# Refining an antibody against a four helix bundle protein

The binder covers a mostly helical surface where aromatic and aliphatic side chains lie among lysines. That surface belongs to a four helix bundle protein from the Bacteroidota/Chlorobiota group, and the binder is an antibody Fv with a heavy chain (HC) and a light chain (LC).

Target sequence: MHKVENLKIWTKSIALTKAVYLLIASLPKDEKFGLTSQIKRSAVSIPSNIAEGAGRNSNKEFKHFLSIANGSNYELHTQLLLLIELNLIHEEKVQPIIEQCIEIQKMNYVFQQKL

Starting design: VH: EVQLVESGGGLVQPGGSLRLSCAASGFSFNNALINWVRQAPGKGLEWVGEILSIDDDDTTHYAESVKGRFTISRDDSKNSLYLQMNSLKTEDTAVYYCARQDDFLDIDPDGFGGLDPWGQGTTVTVSS VL: DIVMTQTPLSLSVTPGQPASISCKSSQSLRLPYGSDFLNWVLQKPGQSPQRLIYEASNRASGVPDRFSGSGSGTDFTLKISRVEAEDVGVYYCMQSFSLNTFGQGTKLEIK

This is the structural model for those sequences.
Amino acid sequence: MHKVENLKIWTKSIALTKAVYLLIASLPKDEKFGLTSQIKRSAVSIPSNIAEGAGRNSNKEFKHFLSIANGSNYELHTQLLLLIELNLIHEEKVQPIIEQCIEIQKMNYVFQQKL
Amino acid sequence: EVQLVESGGGLVQPGGSLRLSCAASGFSFNNALINWVRQAPGKGLEWVGEILSIDDDDTTHYAESVKGRFTISRDDSKNSLYLQMNSLKTEDTAVYYCARQDDFLDIDPDGFGGLDPWGQGTTVTVSS
Amino acid sequence: DIVMTQTPLSLSVTPGQPASISCKSSQSLRLPYGSDFLNWVLQKPGQSPQRLIYEASNRASGVPDRFSGSGSGTDFTLKISRVEAEDVGVYYCMQSFSLNTFGQGTKLEIK
Repeated sequence: MHKVENLKIWTKSIALTKAVYLLIASLPKDEKFGLTSQIKRSAVSIPSNIAEGAGRNSNKEFKHFLSIANGSNYELHTQLLLLIELNLIHEEKVQPIIEQCIEIQKMNYVFQQKL
Repeated sequence: EVQLVESGGGLVQPGGSLRLSCAASGFSFNNALINWVRQAPGKGLEWVGEILSIDDDDTTHYAESVKGRFTISRDDSKNSLYLQMNSLKTEDTAVYYCARQDDFLDIDPDGFGGLDPWGQGTTVTVSS
Repeated sequence: DIVMTQTPLSLSVTPGQPASISCKSSQSLRLPYGSDFLNWVLQKPGQSPQRLIYEASNRASGVPDRFSGSGSGTDFTLKISRVEAEDVGVYYCMQSFSLNTFGQGTKLEIK
């Protein structure tokens, strides 16, 4: 049985999403920081696309959704760097989450190459 | 302690077949990426093929030099992998290693993409 | 598909002196945000190969700090700051960007 919860790339992307939400919880809670909304969307998109790919019937489709998930990961990574560059969150707090992004980027790429 | 042990090497005539085994201890082949690598006498390392096992799905890839002749398979009941070598040629003479490539589905700070551990190797000689 | 070219193929070094090995790939091994899928492997005489460096510059557990890897994209270097007798063997670079491919190997000897 294909279980998405047995895919470590998915469980790690869930953990990444949790870490992102905790990170940005200290920012002002409003729409004037459009960046916060974009960060949430990008973070959620990663595990969502992995799960959708895992639910498809072919490795080619799975690879396609993994590629979409990794695109969202690169987008999130850039948005996290913007938090540092704009002095919105201290680098010490953001950097561990960027490392989670990079790990998932590597896992996703390697996984795609095997499908 | 994570270990890989190869076996099944021997002398075989050109055109013959041989099956090598790779037994794992200390980890499961499920969600693992395992490679076969060979080394001809006095030569360098040459990648032969790989098997990625995710749950009940196995995905394999092979070097062009062995594609169509070699097959990698898994037997979970024995926690073992096999390299089935058919239509053997004298240039297939080598020491054959199995090696785990870091579990790309898991965080491993000590070698994403690297090969560790390696088995001790098993020798295949193809000659008349 | 990806060709890995090592230079030199043989290196003879006086104990205590530095050594440097070059590895070039026929295409980039780098992901957009900084990961290079280049590994270094050491095979000591009579032994199985062992992991030395992963992701171009990270030492595997137990590897002495006199070993360092550098480079990015297509050009990579392994350096040994002070060669010791136990460093004798054949050094291989290996790309893991698309399947796996080894360089030809560099034999390190003590003179």

All structures here are models, and the effects on binding are computed from them, not measured. Numbering runs sequentially along each chain and follows no antibody scheme. Binder residues are marked HC or LC, and unmarked residues belong to the target.

## Trial 1: Leucine in place of LC Phe37

Problem: LC Phe37, in CDR-L1, rests against the target's Lys106, Tyr109 and Val110. How does leucine in its place change predicted affinity?

Solution: It probably lowers it, so the starting design stays. Leucine only grazes Val110, and nearby LC Ser35 and LC Glu55 lose their packing against Lys106. The broad ring likely fills a space that leucine cannot span.

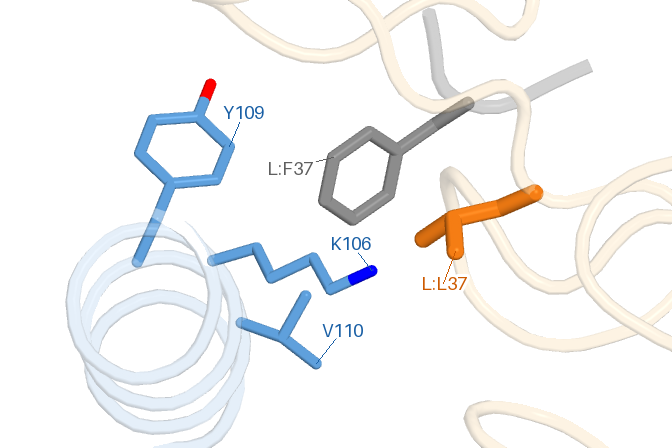
Leucine in place of LC Phe37 near Lys106, Tyr109 and Val110, with the old side chain gray, the new one orange and target residues blue. Only one of the repeated predictions is pictured each time, with dashes for its possible hydrogen bonds; some don't hold up in repeat predictions, and the text doesn't count them.

## Trial 2: Aspartate in place of HC Leu52

Problem: HC Leu52, in CDR-H2, contacts the target's Phe111 and Lys114. If the best design so far acquires aspartate here, which way does predicted binding move?

Solution: Sharply downward, most likely, and leucine stays. The variant cannot be placed reliably on the target. Although a lysine is near, the cost of burying a charge against Phe111 plausibly outweighs any attraction.

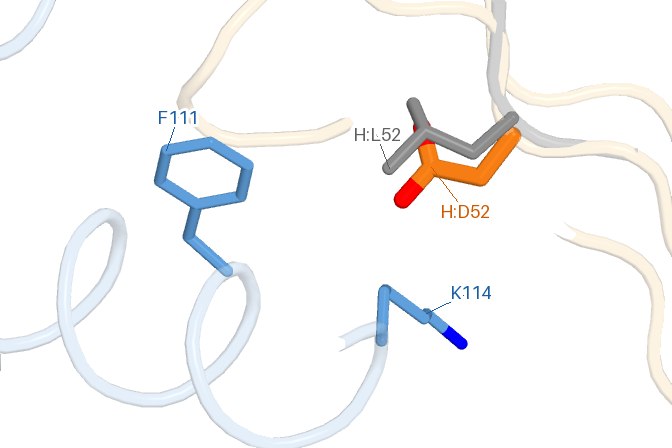
Aspartate in place of HC Leu52, laid onto the earlier pose beside Phe111 and Lys114.

## Trial 3: Phenylalanine in place of LC Leu31

Problem: LC Leu31, in CDR-L1, lies against the target's Lys106 and Tyr109. What effect does phenylalanine here have on predicted affinity?

Solution: Predicted affinity decreases, and the mutation is dropped. The ring keeps both partners and adds Gln105, but LC Pro32 loses Tyr74 and LC Tyr33 loses its hydrogen bond to Thr78. New hydrogen bonds form elsewhere, yet the extra bulk seems to disturb the loop's fit.

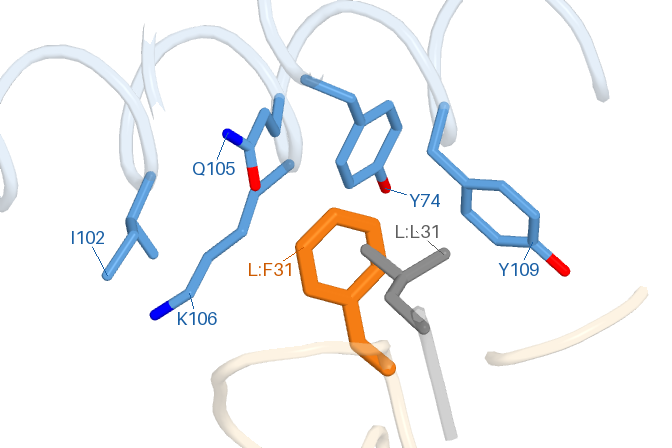
Phenylalanine in place of LC Leu31, with Tyr74, Gln105, Lys106 and Tyr109.

## Trial 4: Isoleucine in place of LC Tyr33

Problem: LC Tyr33, in CDR-L1, touches the target's Tyr74 and His77 and hydrogen bonds to Thr78. Where does a variant with isoleucine here stand relative to the best design so far?

Solution: Far behind in predicted binding, so tyrosine stays. With no dependable bound arrangement, the new contacts are unknown. A short, branched side chain is probably a poor substitute for a flat ring against two target rings.

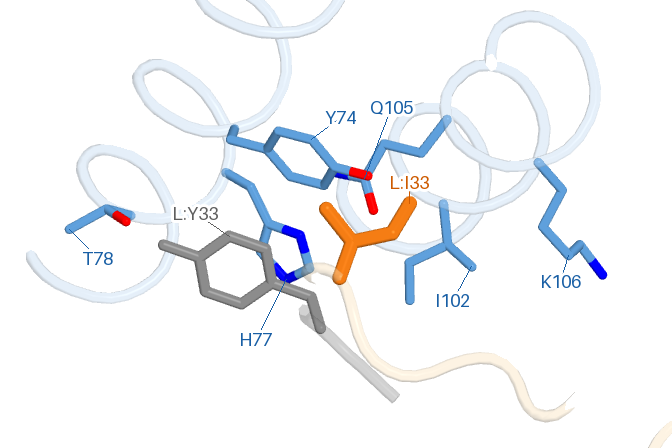
Isoleucine in place of LC Tyr33, laid onto the earlier pose near Tyr74, His77 and Thr78.

## Trial 5: Methionine in place of HC Asp106, aspartate in place of HC Phe112

Problem: In CDR-H3, HC Asp106 brushes the target's Lys8 and Lys12, while HC Phe112 covers Lys106, Met107 and Val110. Does predicted binding get worse or better with methionine at the first position and aspartate at the second?

Solution: Much worse, most likely, and neither is kept. The model finds no trustworthy placement. Trading a ring for a charge on a largely nonpolar patch is a plausible cause, but this trial cannot separate the two mutations.

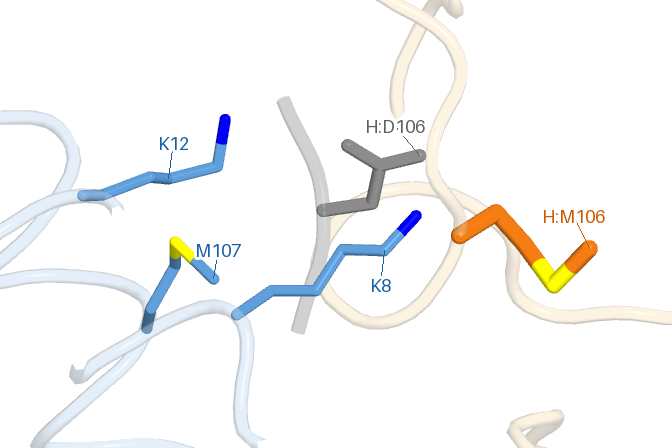
Methionine in place of HC Asp106, laid onto the earlier pose with Lys8, Lys12 and Met107.

## Trial 6: Leucine in place of LC Pro32

Problem: LC Pro32, in CDR-L1, sits against the target's Tyr74. How does leucine in its place change predicted affinity?

Solution: It probably lowers it, so proline remains. Leucine also touches Tyr74, and the contacts do not explain the loss. Proline's restricted backbone may help hold the loop in shape.

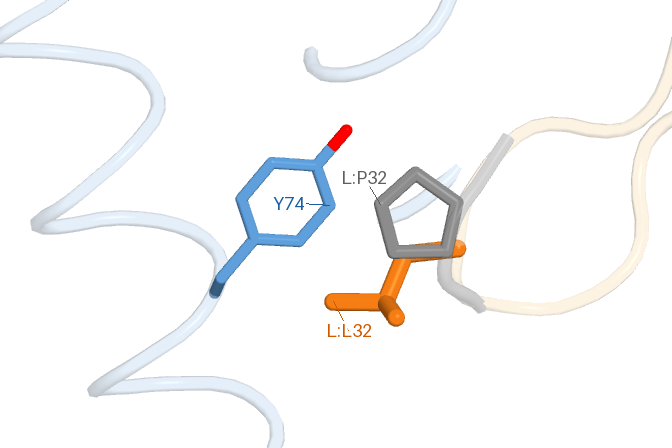
Leucine in place of LC Pro32, beside Tyr74.

## Trial 7: Isoleucine in place of HC Asp103

Problem: HC Asp103, in CDR-H3, has no consistent contact with the target. If the best design so far acquires isoleucine here, which way does predicted binding move?

Solution: Upward, most likely, and the mutation is carried forward. Isoleucine reaches the target's Val110. The gain probably comes from replacing a charge that has no target partner with a hydrocarbon side chain that can shield the valine from water.

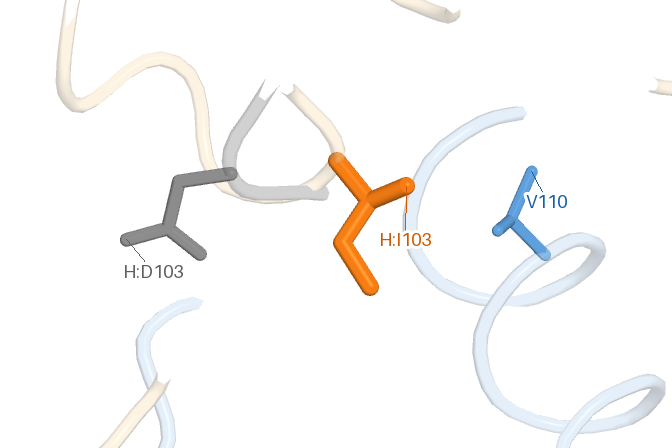
Isoleucine in place of HC Asp103, beside Val110.

## Trial 8: Phenylalanine in place of LC Tyr33

Problem: LC Tyr33 meets the target's Tyr74 and His77 and forms a hydrogen bond with Thr78. Where does a variant with phenylalanine here stand relative to the best design so far?

Solution: Ahead in predicted binding, so LC Phe33 joins HC Ile103. The ring still lies against Tyr74 and His77, while the hydrogen bond disappears. That bond may not have repaid the cost of taking the hydroxyl out of water. Together with the isoleucine result, this suggests that the ring is what matters.

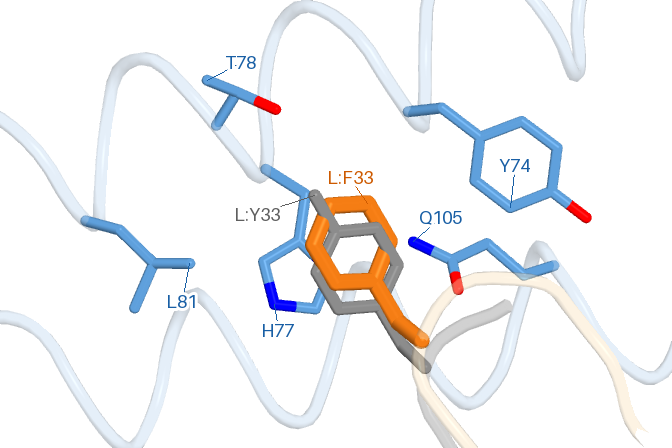
Phenylalanine in place of LC Tyr33, with Tyr74, His77, Thr78 and Leu81.

## Trial 9: Phenylalanine in place of HC Ile54

Problem: HC Ile54, in CDR-H2, now touches the target's His2 and Phe111. Does predicted binding get worse or better with phenylalanine here?

Solution: Most likely neither, and isoleucine stays. The ring keeps both contacts and adds Asn6 and Leu7. The wider reach brings no clear benefit, perhaps because contacts near the start of the target chain are loose.

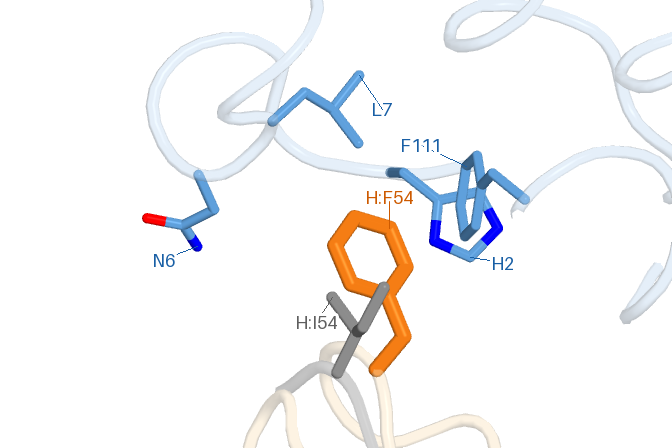
Phenylalanine in place of HC Ile54, with His2, Asn6, Leu7 and Phe111.

## Trial 10: Glutamine in place of HC Phe112

Problem: HC Phe112 spans the target's Lys106, Met107 and Val110. What effect does glutamine here have on predicted affinity?

Solution: Predicted affinity decreases, so phenylalanine is retained. Glutamine makes no lasting contact with the target. This single mutation suggests that the ring contributes in its own right, probably by covering nonpolar surface that suits an amide poorly.

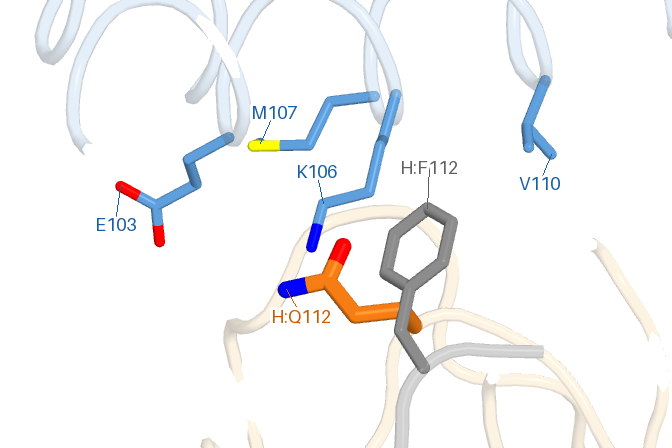
Glutamine in place of HC Phe112, with Glu103, Lys106, Met107 and Val110.

## Trial 11: Methionine in place of HC Ile103, isoleucine in place of LC Leu31

Problem: HC Ile103 touches the target's Val110, and LC Leu31 touches Lys106 and Tyr109. How do methionine at the first position and isoleucine at the second change predicted affinity?

Solution: They probably lower it greatly, and both are dropped. Each new residue keeps the same partners, so the contacts leave the result unexplained. Methionine's flexibility or isoleucine's branching near the backbone could be costly, but neither mutation is tested alone.

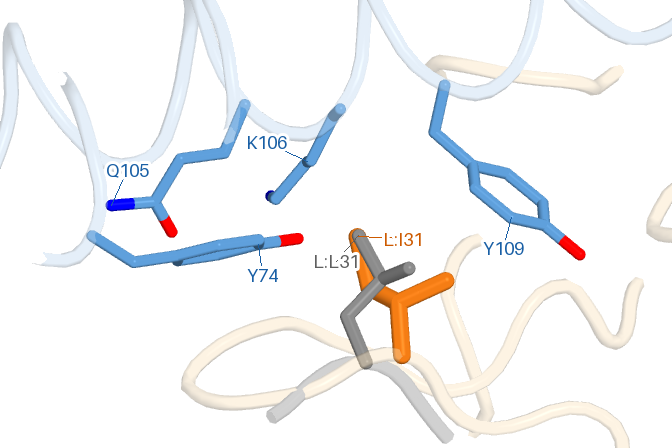
Isoleucine in place of LC Leu31, with Tyr74, Gln105, Lys106 and Tyr109.

## Trial 12: Asparagine in place of LC Leu31

Problem: LC Leu31 rests on the target's Lys106 and Tyr109. If the best design so far acquires asparagine here, which way does predicted binding move?

Solution: Steeply downward, most likely, and leucine stays. Asparagine holds Tyr109 but loses Lys106. Other contacts rearrange: LC Pro32 trades Tyr74 for Tyr109, and HC Leu105 takes over from HC Leu52 at Phe111. A polar amide probably cannot match leucine against the hydrocarbon stem of Lys106.

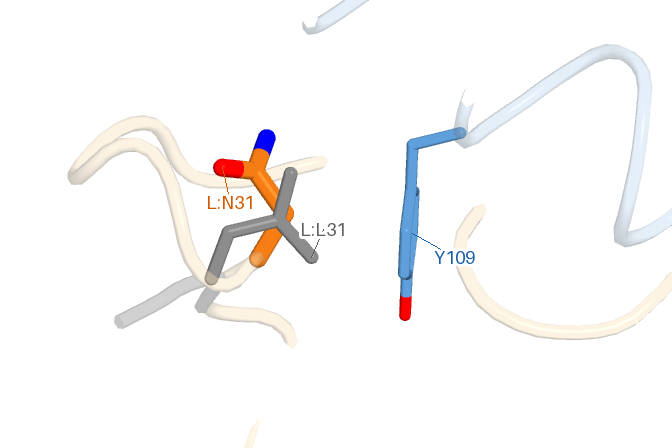
Asparagine in place of LC Leu31 beside Tyr109, with the old binder laid onto the new pose.

## Trial 13: Aspartate in place of LC Leu31

Problem: Of the two target residues that LC Leu31 touches, Lys106 is positively charged and Tyr109 is aromatic. What effect does aspartate here have on predicted affinity?

Solution: Predicted affinity decreases greatly, and the mutation is discarded. Aspartate touches only Tyr109 and forms no salt bridge with Lys106. The binder shifts, with HC Asp57 leaving His2 for Ser58 and Asn59, and HC His61 losing Lys114. As with asparagine, the position appears to need nonpolar packing despite the nearby charge.

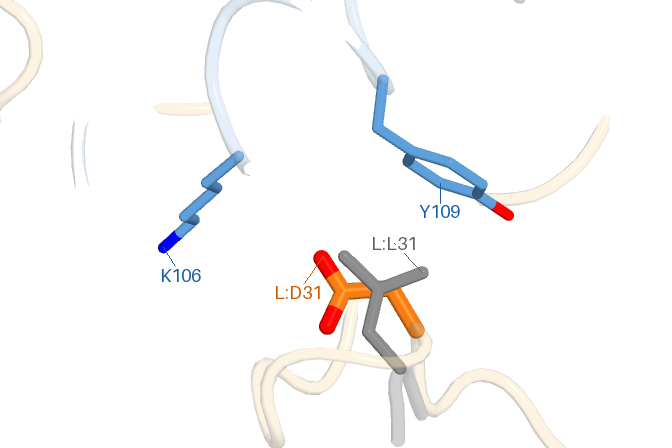
Aspartate in place of LC Leu31 near Lys106 and Tyr109, with the old binder laid onto the new pose.

## Trial 14: Tryptophan in place of LC Phe33

Problem: LC Phe33 lies against the target's Tyr74 and His77. Where does a variant with tryptophan here stand relative to the best design so far?

Solution: Behind in predicted binding, so phenylalanine stays. Tryptophan touches the same two residues, and the contacts alone give no reason. Its larger double ring may fit less comfortably.

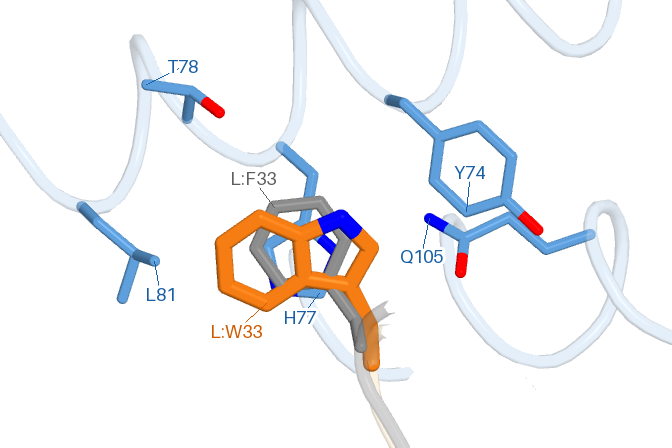
Tryptophan in place of LC Phe33, with Tyr74, His77, Thr78 and Leu81.

## Trial 15: Tyrosine in place of HC Ile103, leucine in place of HC Gly113

Problem: In CDR-H3, HC Ile103 contacts the target's Val110, while HC Gly113 has no regular target partner. Does predicted binding get worse or better with tyrosine at the first position and leucine at the second?

Solution: Better, most likely, and both are carried forward. HC Tyr103 lies against Met107 and Val110 and hydrogen bonds to the backbone of Met107. HC Leu113 also reaches Val110, and HC Ile54 picks up Asn6. Fuller coverage of the nonpolar patch probably helps, although neither mutation can be credited alone.

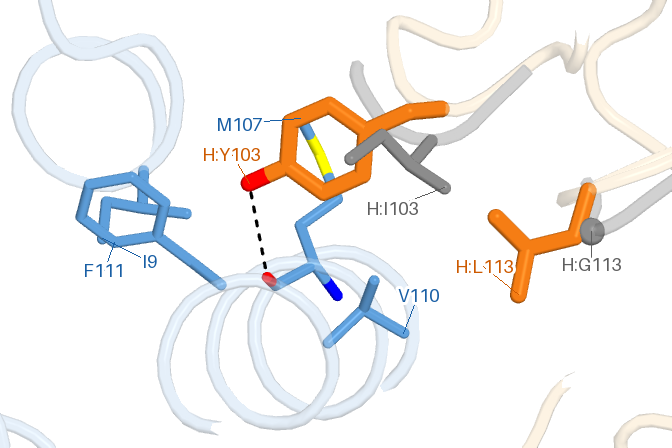
Tyrosine in place of HC Ile103 and leucine in place of HC Gly113, with Ile9, Met107, Val110 and Phe111.

## Trial 16: Tryptophan in place of LC Phe33

Problem: With HC Tyr103 and HC Leu113 present, LC Phe33 still touches the target's Tyr74 and His77. How does tryptophan in its place change predicted affinity in this setting?

Solution: It probably lowers it again, and phenylalanine remains. Tryptophan keeps both partners, but LC Ser35 loses contact with Lys106. The repeated result suggests a local problem of fit that the CDR-H3 mutations do not relieve.

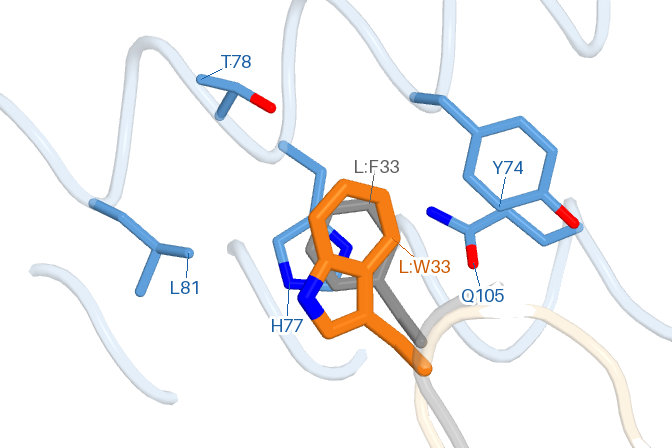
Tryptophan in place of LC Phe33, near Tyr74, His77, Thr78 and Gln105.

## Trial 17: Valine in place of HC Leu105

Problem: HC Leu105, in CDR-H3, leans on the target's Glu103 and Met107. If the best design so far acquires valine here, which way does predicted binding move?

Solution: Probably nowhere, and leucine is kept. The shorter valine only skims Lys12 and Glu103. Since the lost packing has no clear cost, this position likely contributes little.

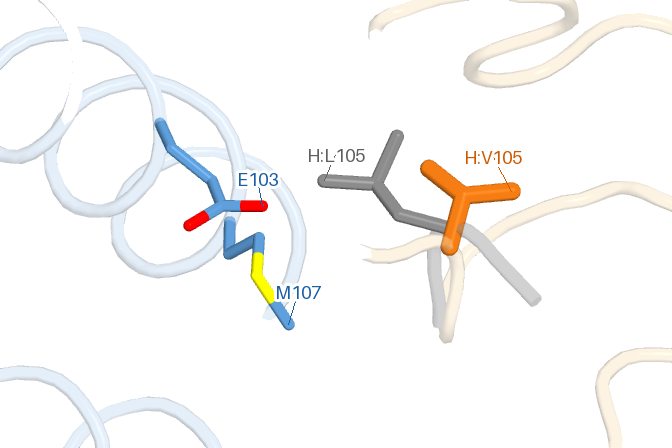
Valine in place of HC Leu105, with Glu103 and Met107.

## The final design

The best design overall comes from trial 15 and is predicted to bind far better than the starting design. It carries tyrosine in place of HC Asp103, leucine in place of HC Gly113 and phenylalanine in place of LC Tyr33, and its interface is modelled with confidence.

Final sequence: VH: EVQLVESGGGLVQPGGSLRLSCAASGFSFNNALINWVRQAPGKGLEWVGEILSIDDDDTTHYAESVKGRFTISRDDSKNSLYLQMNSLKTEDTAVYYCARQDYFLDIDPDGFLGLDPWGQGTTVTVSS VL: DIVMTQTPLSLSVTPGQPASISCKSSQSLRLPFGSDFLNWVLQKPGQSPQRLIYEASNRASGVPDRFSGSGSGTDFTLKISRVEAEDVGVYYCMQSFSLNTFGQGTKLEIK

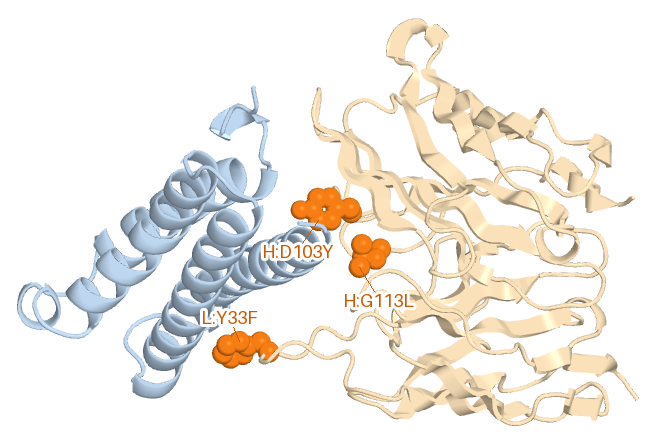
The final complex, with the target pale blue, the binder pale orange and the side chains that differ from the start as orange spheres.

## What this target wants from a binder

The predictions favor nonpolar and aromatic coverage of the target's Lys106, Met107, Tyr109 and Val110. That means rings at HC Phe112 and LC Phe37, the pair HC Tyr103 and HC Leu113 around Val110, and LC Leu31, which fares better than every replacement tried. Against Tyr74 and His77, they favor the plain ring of LC Phe33, with LC Pro32 beside it.

At the target's Phe111 and Lys114, the predictions favor nonpolar HC Leu52 over aspartate. The final model also has salt bridges from HC Glu50 to Lys114, HC Asp106 to Lys8 and LC Glu55 to Lys106, though no trial isolates their value. HC Ile54 and HC Leu105 each tolerate the one nonpolar alternative tried.

The predictions argue against putting polar or charged side chains into the main packing positions, even next to a lysine. They also argue against swapping the CDR-L1 rings for aliphatic side chains, or enlarging LC Leu31 or LC Phe33. On this surface, a side chain's shape appears to matter more than how many residues it touches.